# Substitutions in a minibinder against kinesin light chain-related 1

The starting design is an 87-residue helical minibinder that lies against its target mainly through helix 4. The target is protein kinesin light chain-related 1 from rosids, possibly a single domain of it.

Target: MSLHVLVSIYSSLGRFEEAISVLERAIQVPDPPRSADHAFAAFFDHMQLGDMFSMLGQVDRSIACYEEGLKIQIEALGETDPRVRETCRFEFLCF

Starting design: SRKEEIIALTEKMIALAVTAENREDWDKIRAVLEQLEELVEDPKHKKILKIIRDNLDHVYAHPEDAYFYLFNIYRSANYLLHFVRHS

In silico complex, binder last:
């Protein structure tokens, strides 16, 4: 089962701590990106982790996750890519 | 109730965003969005719907990058679901 499906199930049920546990285990084993697709997987994991901390009210941890995800995305795509700009816009609107 | 209807539509949008593979799927997301736009009155919730709308426009305009914009729709819908359940 893909990590996104499991996290989606826990998130839909409001089980944010369990979603965090899954994501933290996936992230703790660094998987150096070999392509944009691999970088997107790491990016998605960090962004979802940030969302889970945000929903639990843990603002500082949420921001740290978003910054790491954004760093990964910028390294893969470049700072001027429209998708990087959209990531920044979304994080600004997160509450 | 209106709240229960908004919750059900938002859950449907989440499921559609996770599984979407083609234009027919995107059209289903758009239909759900239109229903939510008719029902949602809270300005904070309307801001989330605007994010969803903008990302859906990007899916149609840049189908080669649909995966990313669908991910943003998924994330936004989860926030909407959270806010509506706790409002």
């Amino acid at each position: 089962m893909s990590l996104h499906v499991l996290v989606s199930i826990y998130s839909s049920l409001g089980r944010f701590e369990e979603a965090i546990s899954v994501l933290e285990r996936a992230i703790q084993v660094p998987d150096p990106p070999r392509s944009a697709d691999h970088a997107f997987a790491a990016f998605f994991d960090h962004m979802q982790l940030g969302d889970m901390f945000s929903m639990l009210g843990q603002v500082d941890r949420s921001i740290a996750c978003y910054e790491e995800g954004l760093k990964i995305q910028i390294e893969a795509l470049g700072e001027t890519d429209p998708r990087v700009r959209e990531t920044c816009r979304f994080e600004f609107l997160c509450f | 109730s209106r709240k229960e209807e908004i919750i059900a539509l938002t859950e449907k949008m989440i499921a559609l965003a996770v599984t979407a593979e083609n234009r027919e799927d995107w059209d289903k997301i758009r239909a759900v969005l239109e229903q939510l736009e008719e029902l949602v009155e809270d300005p904070k919730h309307k801001k989330i719907l605007k994010i969803i709308r903008d990302n859906l426009d990007h899916v149609y305009a840049h189908p080669e990058d649909a995966y990313f914009y669908l991910f943003n729709i998924y994330r936004s819908a989860n926030y909407l679901l959270h806010f509506v359940r706790h409002s």

On binder helix 4, Y67, F68 and F71 cover the target's F43 and F44, R75 forms a salt bridge with the target's D51, and Y79 rests among its M55, F90 and C94. From helix 3 and the following loop, the binder's D54, N55 and D65 engage the target's R89, E86 and R83, respectively.

All structures and binding effects here, however plausible, are computed rather than measured. Each mutant is built on the best design so far, called the working design.

## Y to S at position 67, N to I at 72, Y to K at 79

In our computational screen, these three substitutions together are predicted to weaken binding. Binder S67 loses tyrosine's contact with target F44, and I72 finds no lasting partner. K79 keeps a hydrogen bond to target S54 but gives up those to D51 and Y66. Lost aromatic packing may contribute, though no single substitution can be blamed.

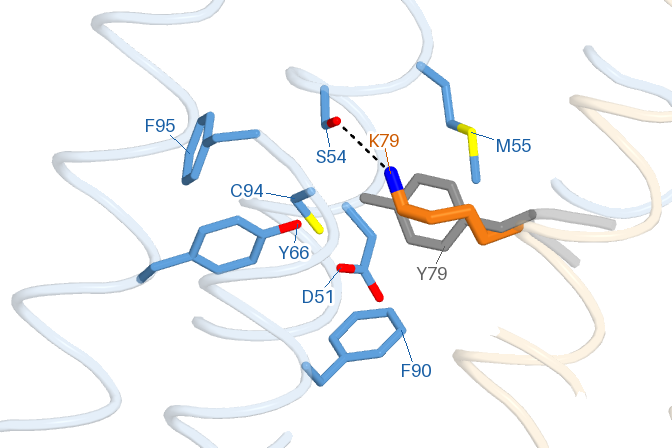
Y to K at position 79 near target D51, S54 and Y66, with the old side chain gray, the new one orange and target residues blue. Here and below, any dashes link polar atoms that lie close in one sampled model; the text goes by what most predictions agree on, which may be fewer bonds.

## N to H at position 72

With histidine in place at 72, the binder is predicted to underperform the working design. On helix 4, asparagine only grazes target E86 and F90. Histidine settles against E86, while binder F68 loses its own contact there, suggesting that the rigid ring displaces a useful neighbor.

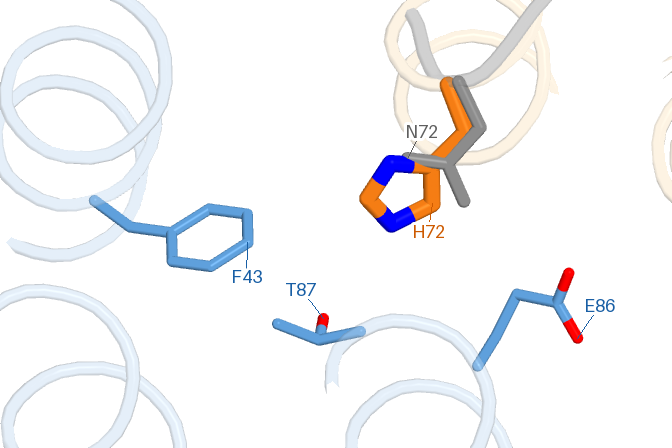
N to H at position 72, with target F43, E86 and T87.

## N to D at position 55, Y to F at 74, R to K at 75

Upon these substitutions, the complex is predicted to form far less readily. No reliable pose emerges, so only the old contacts offer clues. Binder D55 would put a negative charge beside target E86, F74 lacks a hydroxyl for bonding to target Q48, and K75 may reproduce arginine's fit against target M47, D51 and F90 poorly.

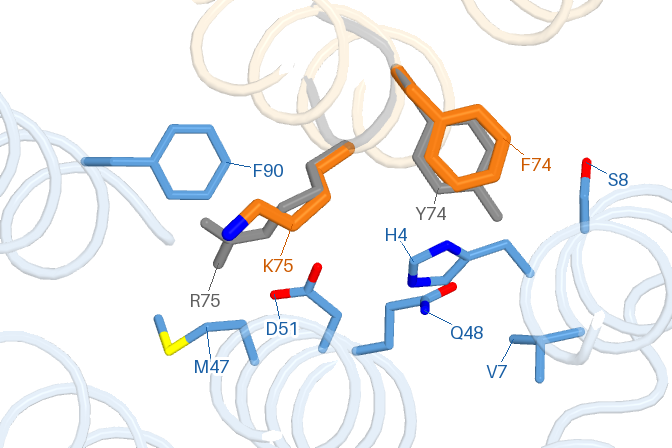
R to K at position 75 and Y to F at 74, overlaid on the earlier pose, with target S8, M47, Q48 and D51.

## Y to F at position 67, N to Y at 78, F to Q at 83

This mutant, set against the working design, is a far weaker binder in the prediction. Binder F67 still touches target F44, and position 83 stays out of steady contact. The bulky Y78 reaches target M55 and the backbone of S11, while hydrogen bonds from binder Y74 to target Q48 and binder Y79 to target D51 disappear. Helix 4 may be seated less well, but the substitutions' effects cannot be separated here.

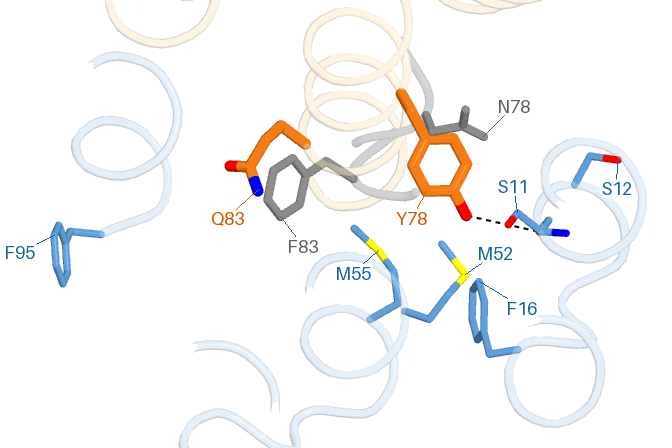
N to Y at position 78 and F to Q at 83, with target S11, S12 and M55.

## D to R at position 54, Y to L at 79, F to L at 83

This mutant is expected to bind the target far less tightly than the working design. It cannot be placed on the target with confidence. Binder D54 normally pairs with target R89, so arginine plausibly turns attraction into repulsion. Leucine at 79 also cannot supply tyrosine's hydrogen bonds, although what that costs is unclear.

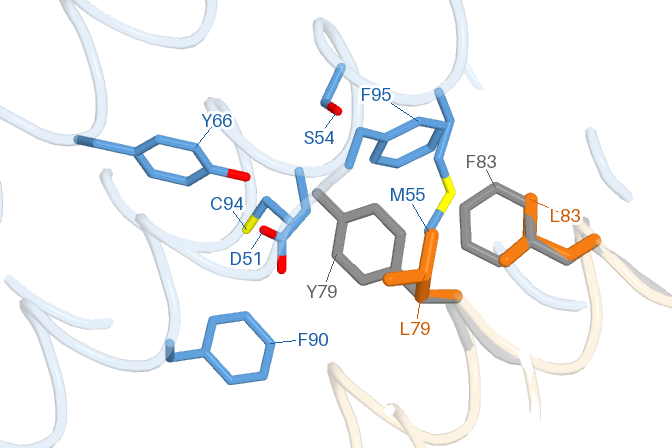
Y to L at position 79 and F to L at 83, overlaid on the earlier pose, with target M55, F90 and C94.

## A to E at position 8

Engineered into the working design, A to E at position 8 leaves predicted binding about the same. Neither residue at this helix 1 site holds a contact with the target, which probably explains why the charge is tolerated. The working design keeps alanine.

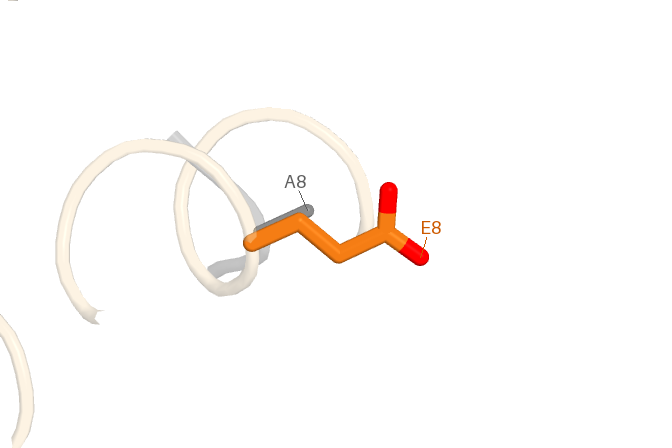
A to E at position 8, with no target residue near enough to draw.

## N to Y at position 78

In our screen, N to Y at position 78 alone is predicted to weaken binding. Asparagine hydrogen-bonds to target S11; tyrosine bonds to that residue's backbone and spreads over F16, M52 and M55. Meanwhile, binder R85 loses its bond to the target's S12 backbone, and binder I51 leaves target F90. The ring seems to gain local packing at the expense of the wider fit.

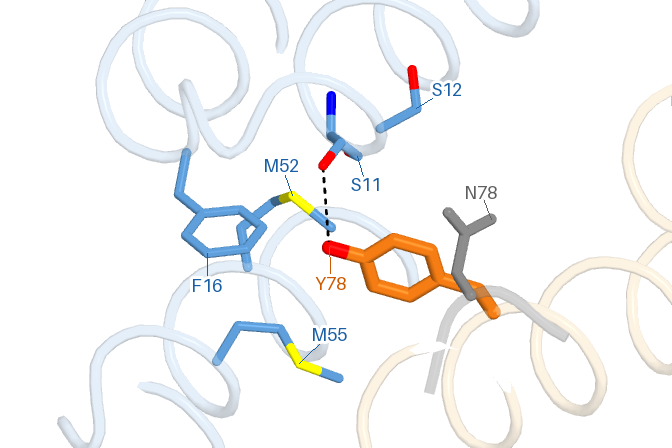
N to Y at position 78, with target S11, F16, M52 and M55.

## F to Y at position 71

With tyrosine at 71, the binder falls far below the working design in predicted binding. Phenylalanine nestles among target F43, F44, M47 and Q48. Tyrosine adds hydrogen bonding to the target backbone but loses F43, and binder Y74 and N78 lose their bonds to target Q48 and S11. This largely nonpolar pocket appears to have little room for a hydroxyl, which is also costly to strip of water.

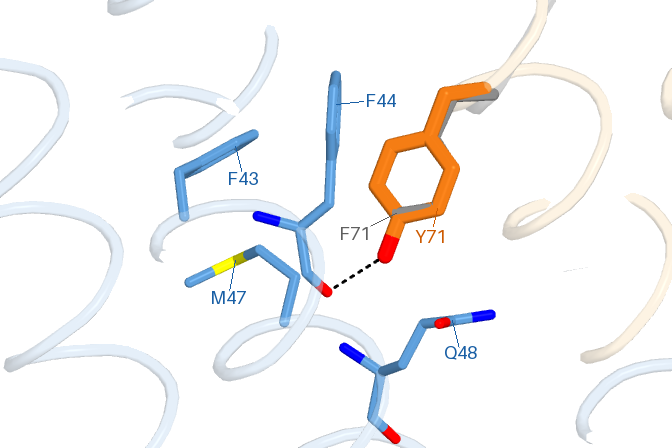
F to Y at position 71, with target F43, F44, M47 and Q48.

## N to Q at position 72

Upon changing N to Q at position 72, the complex is predicted to form more readily, and this mutant becomes the working design. Glutamine brushes target T87 as well as E86 and F90, but these faint contacts do not explain the gain. A longer, flexible amide may fit here more comfortably than asparagine or histidine.

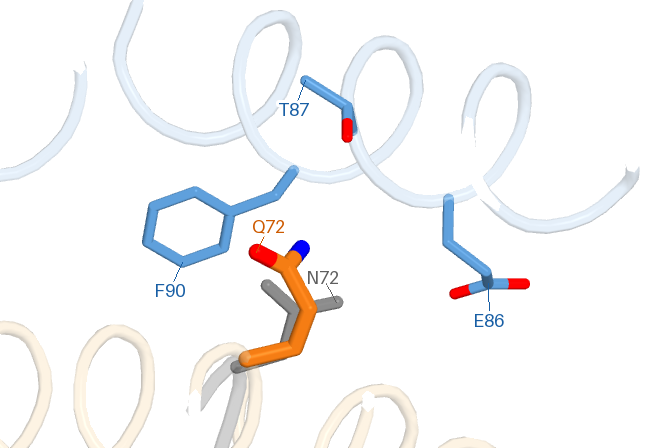
N to Q at position 72, with target E86, T87 and F90.

## S to Y at position 76

The mutant with tyrosine at 76, set against the working design, is a weaker predicted binder. Serine on helix 4 scarcely reaches target F90, whereas tyrosine lies against F90 and L93. Binder I51 loses its contact with F90, so the two binder side chains may be competing for space. The substitution is not kept.

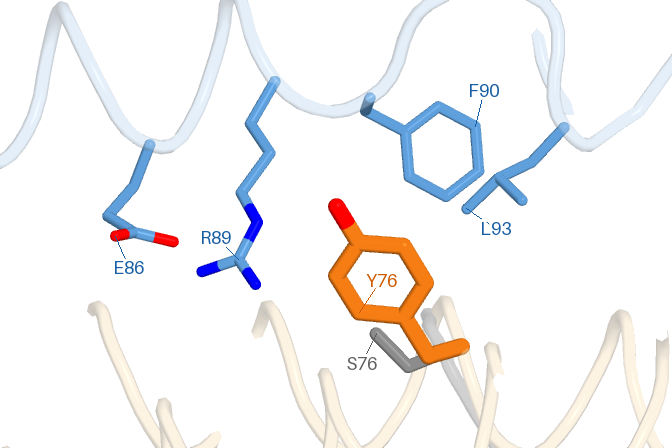
S to Y at position 76, with target E86, R89, F90 and L93.

## F to Y at position 71, with Q72 present

This mutant is expected to bind far less tightly than the working design. Tyrosine again bonds to the backbone of target F44 and loses phenylalanine's contact with F43, while binder Y74 comes away from target Q48. The same result in two backgrounds supports the inference that this pocket prefers a plain aromatic ring.

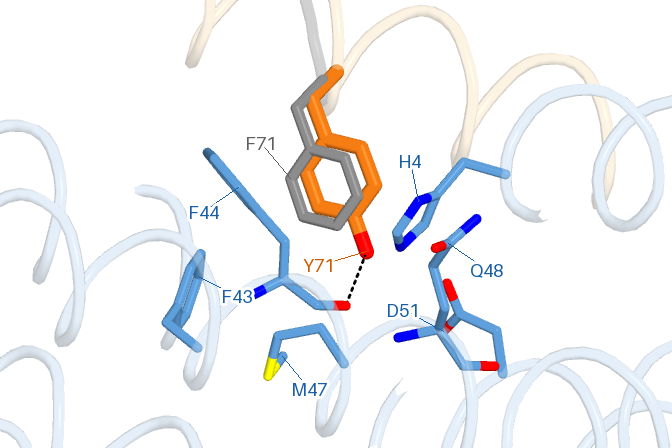
F to Y at position 71, with target H4, F43, F44, M47 and Q48.

## Y to K at position 79

Introduced alone into the working design, Y to K at position 79 loosens predicted binding. Lysine retains target S54 and C94 but loses the bond to Y66 and the packing against D51, M55 and F90. It forms no salt bridge with D51, so its charge may go poorly compensated on this partly nonpolar surface.

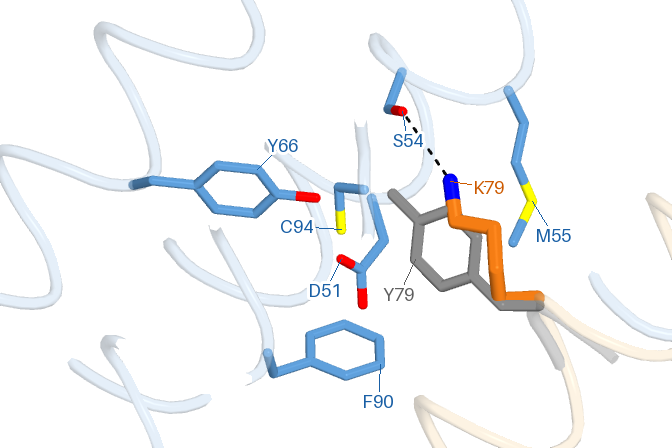
Y to K at position 79, with target D51, S54, M55 and C94.

## F to E at position 68, R to G at 75, Y to E at 79

In our screen, this combination is predicted to weaken binding greatly. No dependable pose is found. The substitutions remove binder F68's ring from target F43 and binder R75's salt bridge to target D51, while placing acids where they could repel the target's E86 and D51. Glycine may also destabilize helix 4.

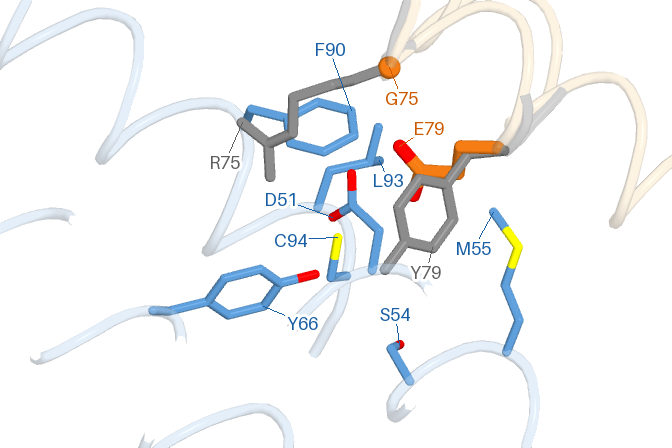
Y to E at position 79 and R to G at 75, overlaid on the earlier pose, with target D51, M55 and F90.

## A to E at position 8, Y to N at 74, S to Y at 76

With these substitutions in place, the binder is predicted to outperform the working design, and all three carry forward. Binder E8 remains out of contact. N74 trades tyrosine's packing and its bond to target Q48 for a hydrogen bond to target S8. Y76 lies on target F90 and now bonds to E86 and the F90 backbone. Binder I14, F71 and N78 gain contacts with target S12, H4 and S8, respectively.

Alone, the substitution at 8 is neutral and the one at 76 unfavorable. The smaller N74 may let helix 4 settle so that Y76 fits, but N74 is not tested alone, so the credit belongs to the combination.

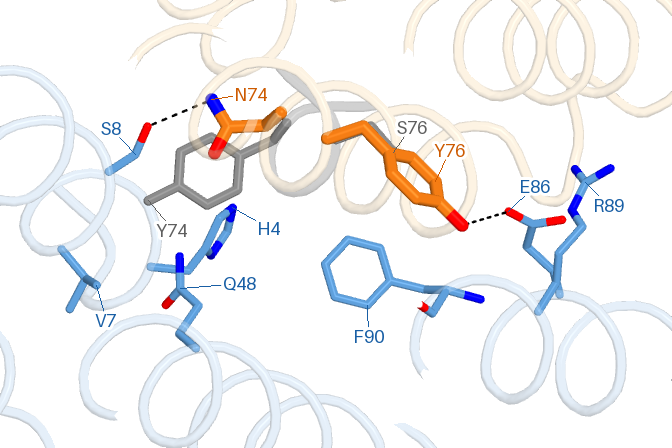
Y to N at position 74 and S to Y at 76, with target S8, Q48, E86 and F90.

## I to L at position 51, Y to F at 67, L to V at 81

Upon these substitutions, the modelled complex forms about as readily, and none is kept. Binder L51 touches target R89 and L93 just as isoleucine does, while V81 has less hold on target S12. F67 loses a hydrogen bond to target R83 but still covers F40 and F44, suggesting that the ring matters more than its hydroxyl.

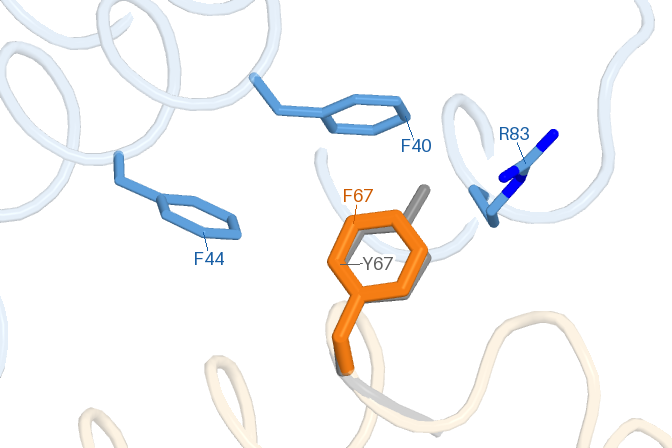
Y to F at position 67, with target F40, F44 and R83.

## Y to V at position 79

The valine mutant is expected to bind about as well as the working design, which keeps tyrosine. Valine touches only target M55, giving up the bonds to S54 and Y66 and the remaining packing. The contacts do not explain why this costs so little. A small nonpolar residue may suit the site better than charged lysine, though the two are tested in different backgrounds.

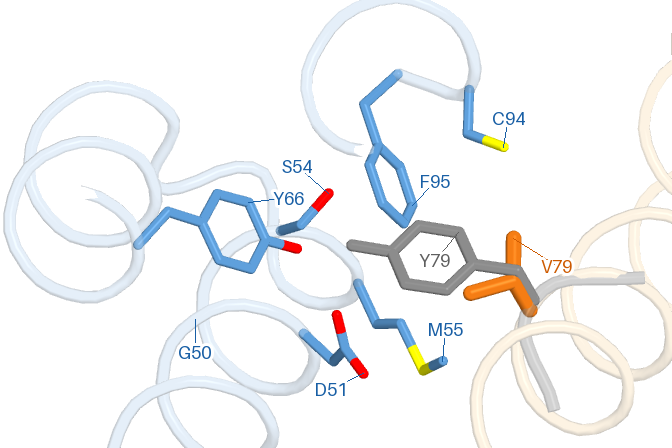
Y to V at position 79, with target S54, M55, Y66 and C94.

## Y to K at position 76

Engineered into the working design, Y to K at position 76 roughly preserves predicted binding, and tyrosine stays. Lysine loses the hydrogen bonds to target E86 and the F90 backbone but still rests on F90, while binder Y79 regains a bond to target D51. Lysine's long hydrocarbon stem may stand in for the ring.

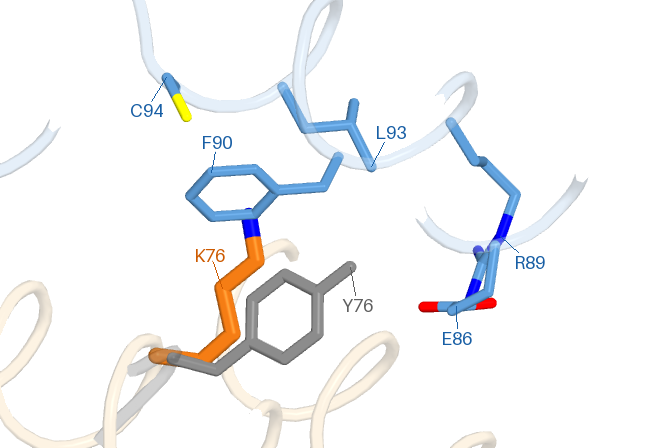
Y to K at position 76, with target E86, R89 and F90.

## I to A at position 51

In our screen, I to A at position 51 is predicted to strengthen binding, and it is carried forward. Isoleucine on helix 3 presses against target R89 and L93, which alanine hardly reaches. Binder Y76 gains packing against target E86 and C94, although binder Y79 no longer leans on target S54. Trimming position 51 plausibly gives Y76 room to settle.

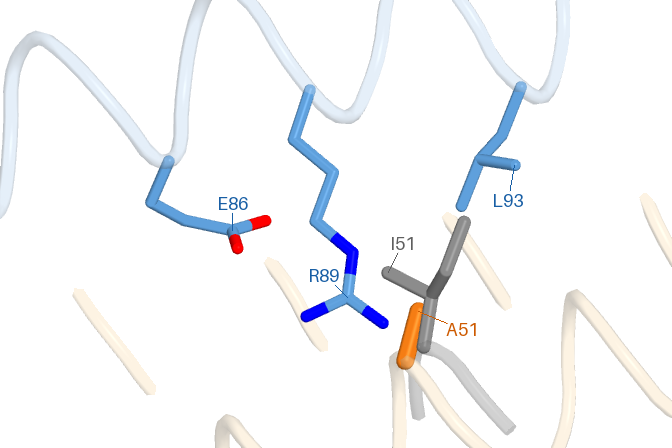
I to A at position 51, with target E86, R89 and L93.

## The combined substitutions

The best design overall carries A to E at position 8, I to A at 51, N to Q at 72, Y to N at 74 and S to Y at 76. It is predicted to bind far better than the start, and its interface is modelled with confidence.

Final design: SRKEEIIELTEKMIALAVTAENREDWDKIRAVLEQLEELVEDPKHKKILKAIRDNLDHVYAHPEDAYFYLFQINRYANYLLHFVRHS

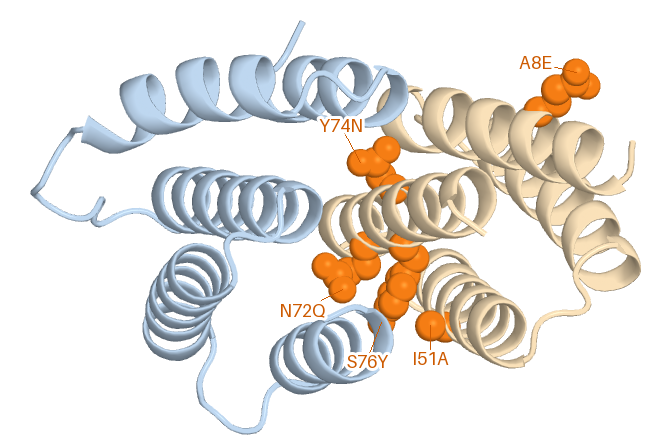
The whole final complex, with the target pale blue, the binder pale orange and side chains that differ from the start as orange spheres.

## What this target wants from a binder

The predictions favor an interface carried by binder helix 4, with phenylalanine at 71 against target F43, F44 and M47, flanked by aromatic rings at binder positions 67 and 68. They favor compact amides at binder positions 74 and 78, facing target S8 and S11, and glutamine at 72, which ultimately hydrogen-bonds to target E86. With N74 present, binder position 76 accepts tyrosine or lysine against target F90, and the tyrosine design does better with alanine at 51. Binder position 79 accepts tyrosine or valine.

Every favored design retains the salt bridges from binder D54, D65 and R75 to target R89, R83 and D51, though none is tested in isolation. The predictions disfavor tyrosine at binder position 71 or 78, histidine at 72 and lysine at 79. Combinations that set new like charges against the target's D51, E86 or R89 also fare badly. Added contacts alone are a poor guide here: a smaller side chain can be favored, apparently because its neighbors then fit better.